Q: The target is a DUF4352 domain-containing protein from Listeria, possibly just one domain of it: MASVSLLVGCSQASTEKQESKKETTKYEKPEVAKYEKQDANNFFLNVEKVESAKSKGDKTKVIVTMSMKNNSSETQDIGAIDFEMKAGDKTYDVDPNSIAFGQPVKAGETLKGDVTFVVPDSVKEAKVMYKPQKESLAEWTIKIQ

The starting design is a 63-residue minibinder: NNERRLRFLKYLLRRAISRGYSERFIRAIKRAIKALRNNAPDAERIYERFLRELFRELDRRSQ

Modelled complex:
């Protein structure tokens, strides 16, 4: 029966409110999705948080906290080197000094891990890409500092 | 206990093969796996060399 209430989630989708403001909302304030959740390669991918900190040499360290749920019936690999960052025409691989995770994820389970990049201080907006092979299968535009 | 490093190295080996990373890098991964599984006395030195090879491989890709 229908998780009628499922509406809840989708009505959060309610969120598709045409009204331009947060008019609604009694027991739930309007949510502004910070980053779109993506479904790619049978993973449900969510950027939970983006942090930045000054690094050496006019660089910024950008830390992207990912939640990665395996939606398939099989164990699948995922790890930090599956992600890249693009700013302008420049592509950045994950920071090898900060590689924190890579492993198989069992069917239905969720892995959380940080993906870290080091970019010039001049980069204020970039795209994080999930690229387990050659193609970008999911992307998030993030703001830095 | 080497299990976290071994898990990461095995994942990386599968990715390096599927993405066609250099044979030099793939060999560095395999040597590190072997050293850690056998608790070799120089396993830490071999792992540090693997990290340098990882730096080199990623740097080459971003150029």
């Amino acid at each position: 029966m229908a998780s009628v209430s499922l509406l809840v989630g989708c009505s959060q989708a309610s969120t598709e409110k045409q009204e331009s403001k947060k008019e609604t909302t009694k027991y739930e304030k309007p949510e502004v999705a910070k980053y779109e959740k993506q479904d790619a390669n049978n993973f449900f991918l969510n950027v939970e948080k983006v942090e930045s900190a000054k690094s050496k040499g006019d660089k910024t360290k950008v830390i992207v906290t990912m939640s990665m749920k395996n939606n398939s019936s099989e164990t699948q690999d995922i790890g930090a080197i599956d992600f890249e960052m693009k700013a302008g025409d420049k592509t950045y691989d994950v920071d090898p000094n900060s590689i924190a995770f890579g492993q198989p994820v069992k069917a239905g389970e969720t892995l959380k891990g940080d993906v870290t990049f080091v970019v010039p201080d001049s980069v204020k907006e970039a795209k994080v890409m999930y690229k387990p092979q050659k193609e970008s299968l999911a992307e998030w535009t993030i703001k830095i500092q | 206990n080497n299990e976290r490093r071994l898990r990461f190295l095995k994942y990386l080996l599968r990715r390096a093969i599927s993405r066609g990373y250099s044979e030099r890098f793939i060999r560095a991964i395999k040597r590190a796996i072997k050293a850690l599984r056998n608790n070799a006395p120089d396993a830490e030195r071999i792992y540090e060399r693997f990290l340098r090879e990882l730096f080199r491989e990623l740097d080459r890709r971003s150029q």

Where do they meet?

A: All structures and outcomes here are computed, not measured in a lab. The binder's first helix lies against the target's Asp77, Gly79, Ile81, Asp82 and Gln103, and its third helix reaches Glu84, Asp93 and Pro96. In the contacts that follow, residues numbered above 63 are the target's.

Q: In the first trial, would Arg7Thr with Ser62Arg be expected to raise or lower binding?

A: Raise it, most likely. Thr7 rests on the target's Gln103, as the arginine did. Ser62 only grazed Thr91 and Asp93, whereas Arg62 lies against Thr91 and forms a salt bridge with Asp93. That charge pair is a plausible cause, though the replacements come together. Both enter the running best.

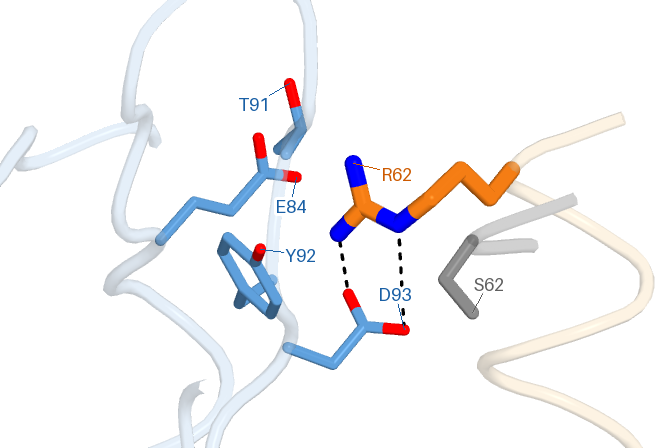
Ser62Arg near Thr91 and Asp93, with the old side chain gray, the new one orange and target residues blue. In every panel, a dashed line is a polar contact in that particular model; the text counts only contacts that most of the models share.

Q: Do Phe8Leu and Arg15Tyr together hurt or help predicted binding?

A: They hurt badly. Leu8 keeps the target's Ile99 but loses Phe101. Arg15 paired with Asp82, hydrogen-bonded to the Asp77 backbone and leaned on Ile81, while Tyr15 merely brushes the surface. Arg19 also loses its bridge to Asp82, so that acid may be left short of positive partners.

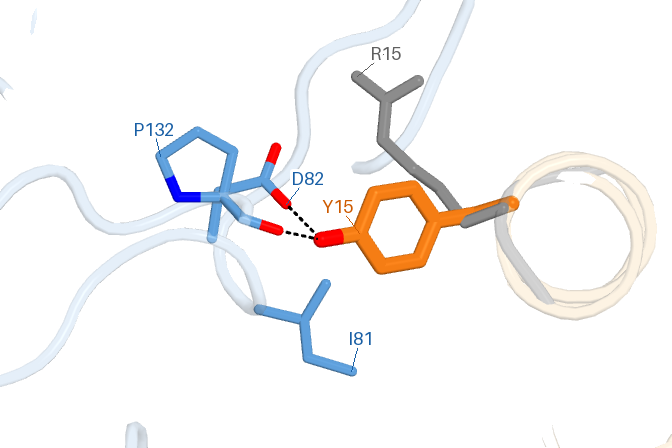
Arg15Tyr beside the target's Ile81, Asp82 and Pro132.

Q: Do Arg19Ser and Arg62Gln make the modelled binder stickier?

A: No, it is predicted to be far less sticky. Ser19 gives up a salt bridge to Asp82 and a hydrogen bond to the Pro132 backbone. Gln62 still touches Asp93 but has no charge to pair with it. Either loss could matter.

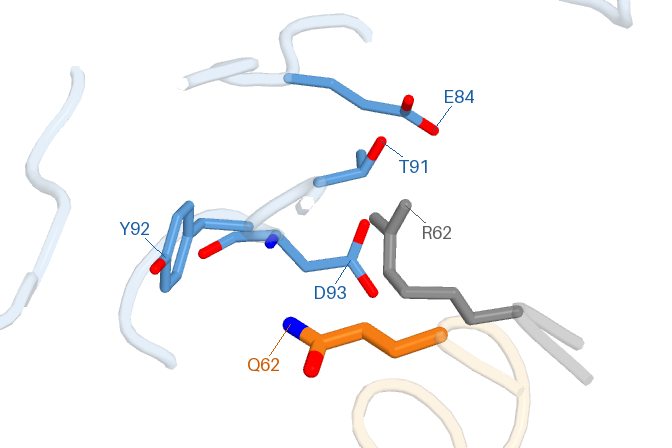
Arg62Gln near the target's Glu84, Thr91 and Asp93.

Q: Is the interaction likely to be reinforced by Tyr11Phe?

A: No, likely undermined. The ring still sits on the target's Asp77, Ile78, Gly79, Ile81 and Gly102, but the hydrogen bonds to Asp82 and the Gly79 backbone disappear. Since only a hydroxyl is removed, those bonds appear to contribute beyond the packing.

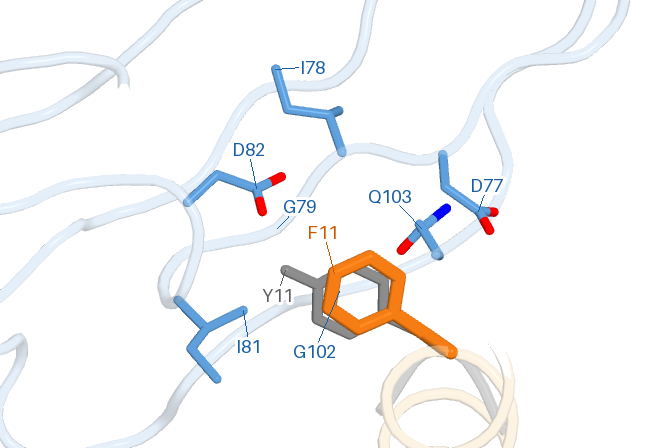
Tyr11Phe among the target's Asp77, Gly79, Ile81 and Asp82.

Q: Could Tyr21Ile cost the binder some of its grip?

A: Yes, the predicted grip loosens. Tyr21, in a binder loop, only skimmed Ile81, and Ile21 has no lasting target contact. However, Arg15 loses its bond to the Asp77 backbone and Arg19 its bridge to Asp82. The tyrosine may help position the first helix.

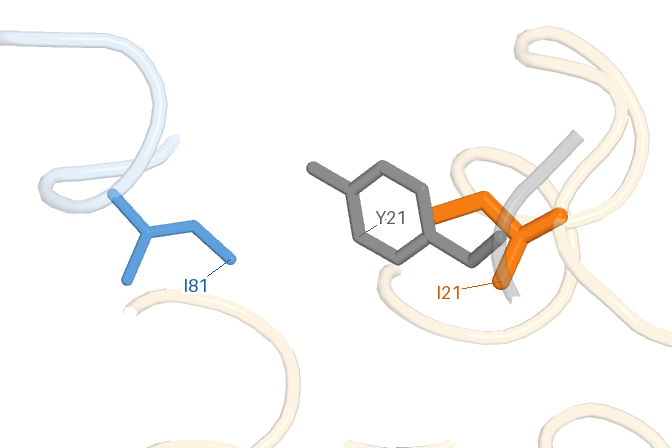
Tyr21Ile near the target's Ile81.

Q: Is the expected effect of Arg19Lys with Asp59Glu on affinity positive, negative or null?

A: Negative. Lys19 keeps the charge but switches partners, from Asp82 and the Pro132 backbone to Glu84 and the Lys131 backbone. Glu59 loses the aspartate's faint touch on Asp93. Conserving both charges does not conserve the contacts.

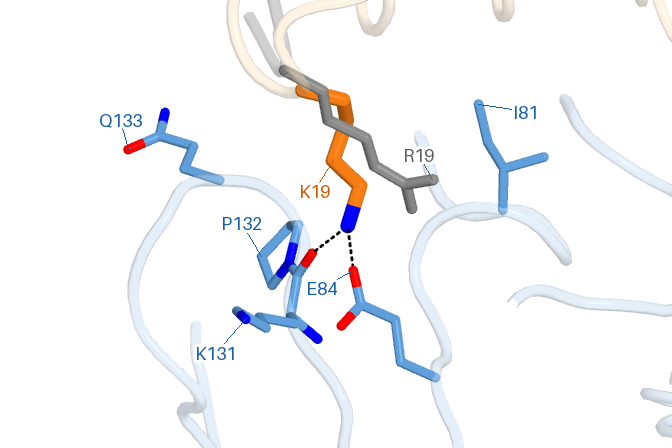
Arg19Lys near the target's Glu84, Lys131 and Pro132.

Q: Relative to the running best, should Arg62Trp raise or lower binding?

A: Lower it, most likely. Tryptophan settles against the target's Tyr92 and Val118, abandoning Thr91 and the salt bridge to Asp93. This lone replacement suggests that a positive charge serves this acidic patch better than a large ring.

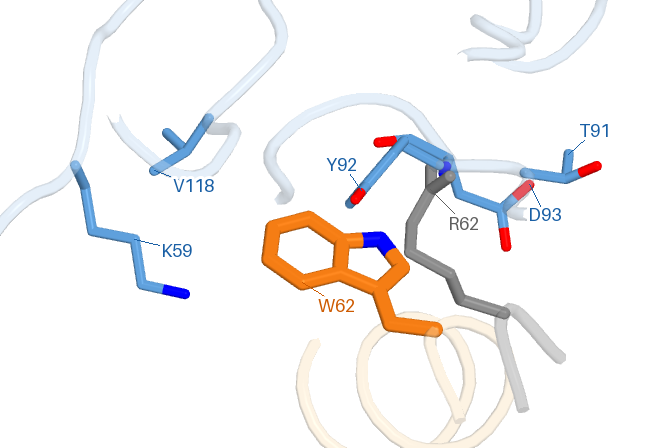
Arg62Trp with the target's Thr91, Tyr92, Asp93 and Val118.

Q: Does the pair Tyr11Val and Tyr21Trp help or hurt in the predictions?

A: It hurts a great deal. Val11 reaches only Asp77 and Gln103, losing the tyrosine's hydrogen bonds and most of its packing. Trp21 finds no stable contact. Glycines such as the target's Gly79 and Gly102 leave backbone exposed for a flat ring to cover, which valine probably cannot do, although position 21 may share the blame.

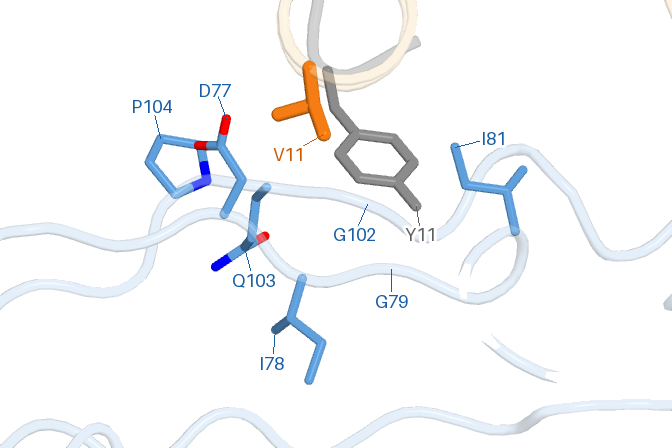
Tyr11Val with the target's Asp77, Gly79, Gly102 and Gln103.

Q: Would Arg19Leu with Asp59Glu be expected to make the binder stickier?

A: No, much less sticky. Leu19 rests on Gln133, but its side chain can neither pair with Asp82 nor bond to the Pro132 backbone. Glu59 sits close to the target's Asp93, where the two negative charges may repel.

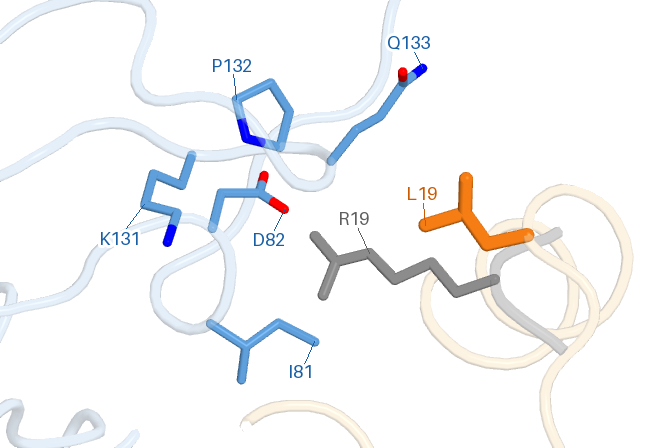
Arg19Leu near the target's Asp82, Pro132 and Gln133.

Q: Are Arg14Lys and Phe55Trp likely to reinforce the interaction?

A: No, they likely undermine it severely. Yet Lys14 keeps the salt bridge to Asp77, and Trp55 lies on Pro96 as the phenylalanine did. The contacts do not explain this drop.

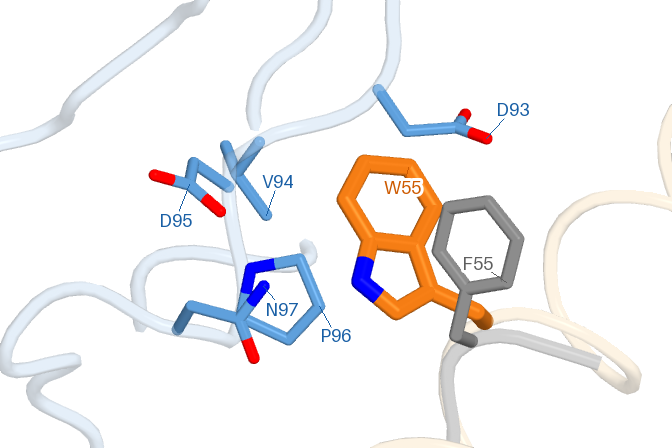
Phe55Trp near the target's Asp93, Val94 and Pro96.

Q: Could Arg19Ala with Asp59Glu weaken the binder's hold?

A: Yes, the modelled hold loosens sharply. Ala19 loses the links to Asp82 and Pro132 and gains nothing, while Glu59 grazes Asp93 much as before. Of the trials sharing Glu59, lysine at 19 fares less badly than leucine or alanine, which suggests a preference for a long polar side chain.

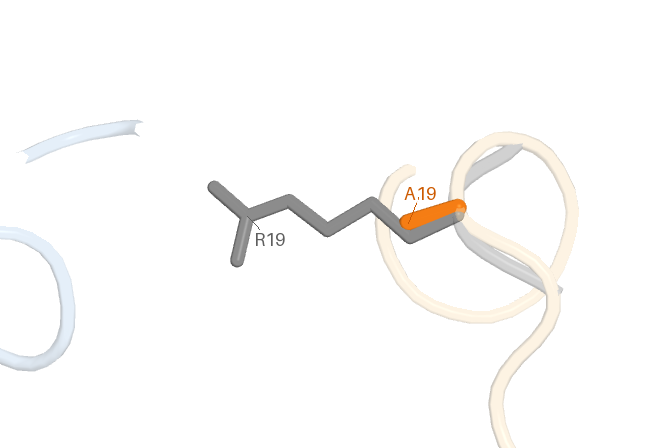
Arg19Ala, with no target residue near enough to be drawn.

Q: Is the predicted effect of Leu12Val on affinity positive, negative or null?

A: Positive. Valine touches the target's Ile81, as leucine did, and the gains lie elsewhere: the binder's Ser18 hydrogen-bonds to Gln133, Leu54 meets Ile81, and Phe55 meets Asp93. The smaller side chain may let both helices settle closer. Val12 joins the running best.

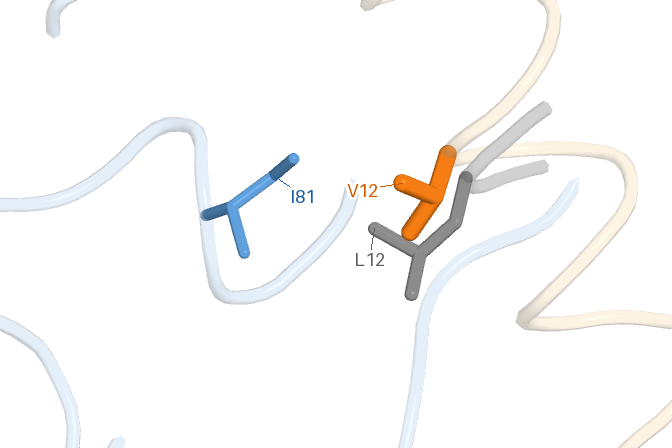
Leu12Val beside the target's Ile81.

Q: Would Tyr11Phe with Arg19Gln be expected to raise or lower binding?

A: Lower it, most likely. Phe11 again loses the hydroxyl's hydrogen bonds, including that to Asp82. Gln19 keeps the bond to the Pro132 backbone and rests on Gln133, but drops the bridge to Asp82 and a bond to the Ile81 backbone. Tyr11Phe was unfavorable alone, so this says little about glutamine.

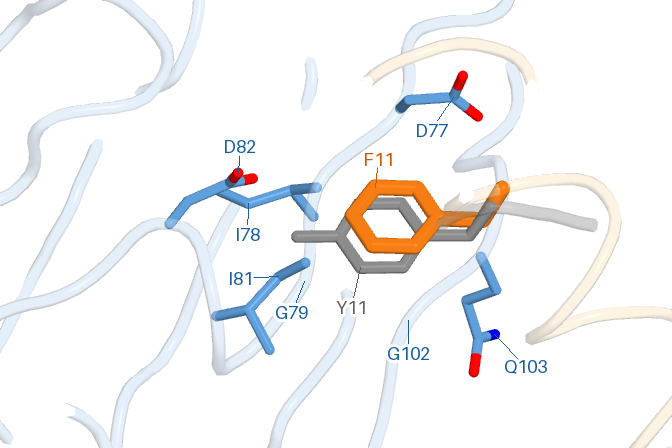
Tyr11Phe with the target's Gly79, Ile81, Asp82 and Gly102.

Q: Do Arg14Asn and Phe55Tyr hurt or help computed binding?

A: Neither, and they are not kept. Asn14 hydrogen-bonds to Asp77 in place of the salt bridge. Tyr55 stays on Val94 and Pro96 but leaves Asp93 and Ile99. A charge at 14 seems dispensable, at least in this pairing.

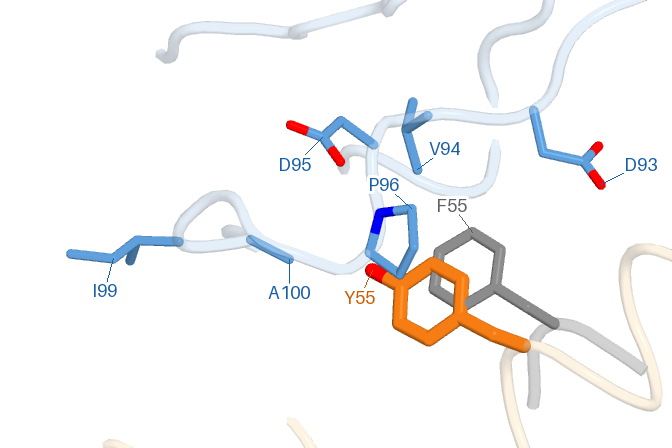
Phe55Tyr near the target's Val94, Pro96 and Ile99.

Q: Do Arg15Lys and Arg19Gln make the binder stickier in the predictions?

A: Yes, stickier. Lys15 holds on to Ile81 and the Asp82 salt bridge, and trades a backbone hydrogen bond at Asp77 for one at Pro132. Gln19 gives up Asp82 but also bonds to the Pro132 backbone and lies against Gln133. Arg62 gains a bridge to Glu84. One positive partner may be enough for Asp82 when Tyr11 is present, though neither replacement is tested alone. Both enter the running best.

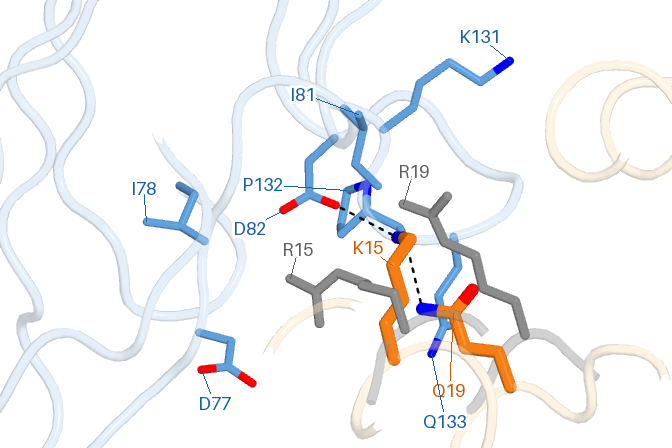
Arg15Lys and Arg19Gln near the target's Ile81, Asp82, Pro132 and Gln133.

Q: Is Asp59Pro likely to reinforce the interaction?

A: No, it likely leaves it as is. Asp59 had no persistent contact, and Pro59 just brushes Asp93. Arg62 swaps Glu84 and Thr91 for backbone bonds to Ile81 and Lys131, perhaps an even trade. Proline often disrupts helices, but may be tolerated this near the chain's end. It is not kept.

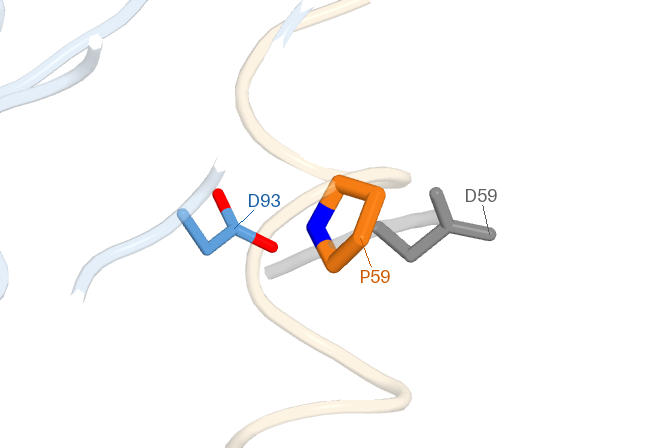
Asp59Pro near the target's Asp93.

Q: Could Asn39Gly with Arg61Gln cost the binder some grip?

A: No, the predicted grip stays about the same. Loop position 39 makes no regular target contact with either residue. Arg61, which paired with Glu84 in the starting design, has no firm partner in the running best, and Gln61 only skims Lys134. Neither replacement is kept.

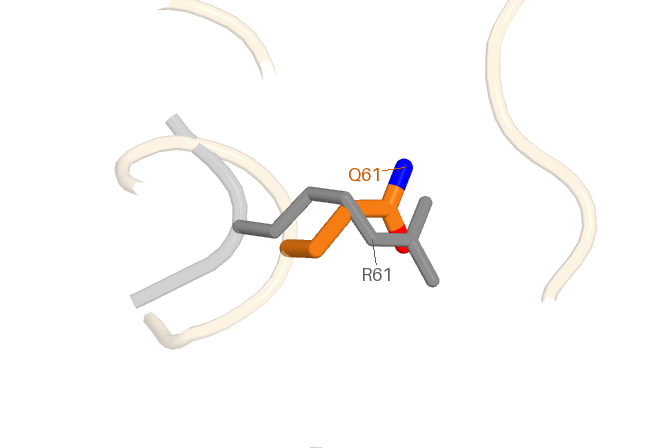
Arg61Gln, with no target residue close enough to be shown.

Q: Which design comes out best overall?

A: The one carrying Arg7Thr, Leu12Val, Arg15Lys, Arg19Gln and Ser62Arg. It is predicted to bind far better than the start, with a confidently modelled interface: NNERRLTFLKYVLRKAISQGYSERFIRAIKRAIKALRNNAPDAERIYERFLRELFRELDRRRQ

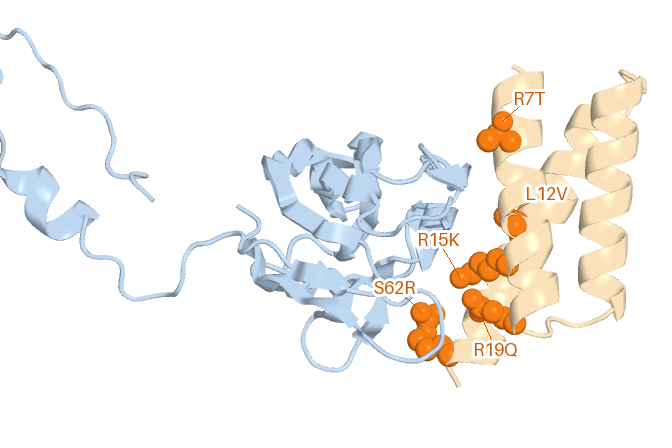
The final complex, with the target pale blue, the binder pale orange and the changed side chains as orange spheres.

Q: What does this target want from a binder?

A: The predictions favor hydrophobic packing around the target's Ile81, with polar and positive groups meeting the nearby acids. On the first helix, that means tyrosine at 11, its ring over Gly79 and Gly102 and its hydroxyl at Asp82. They also favor a positive residue at 15 for Asp82, a long hydrogen-bond donor at 19 for the Pro132 backbone, and a polar partner at 14 for Asp77. Valine does better than leucine at 12, Phe8 covers Ile99, and Tyr21 is worth keeping despite its slight contact.

On the third helix, the favored design puts Leu54 and Leu58 against Ile81, Phe55 over Val94, Pro96 and Ile99, and Arg62 between Glu84 and Asp93.

The predictions argue against removing the hydroxyl at 11 or putting isoleucine at 21 or tryptophan at 62. On weaker evidence, from paired replacements, they also disfavor tyrosine at 15, small or hydrophobic residues at 19, glutamate at 59, and Lys14 combined with Trp55.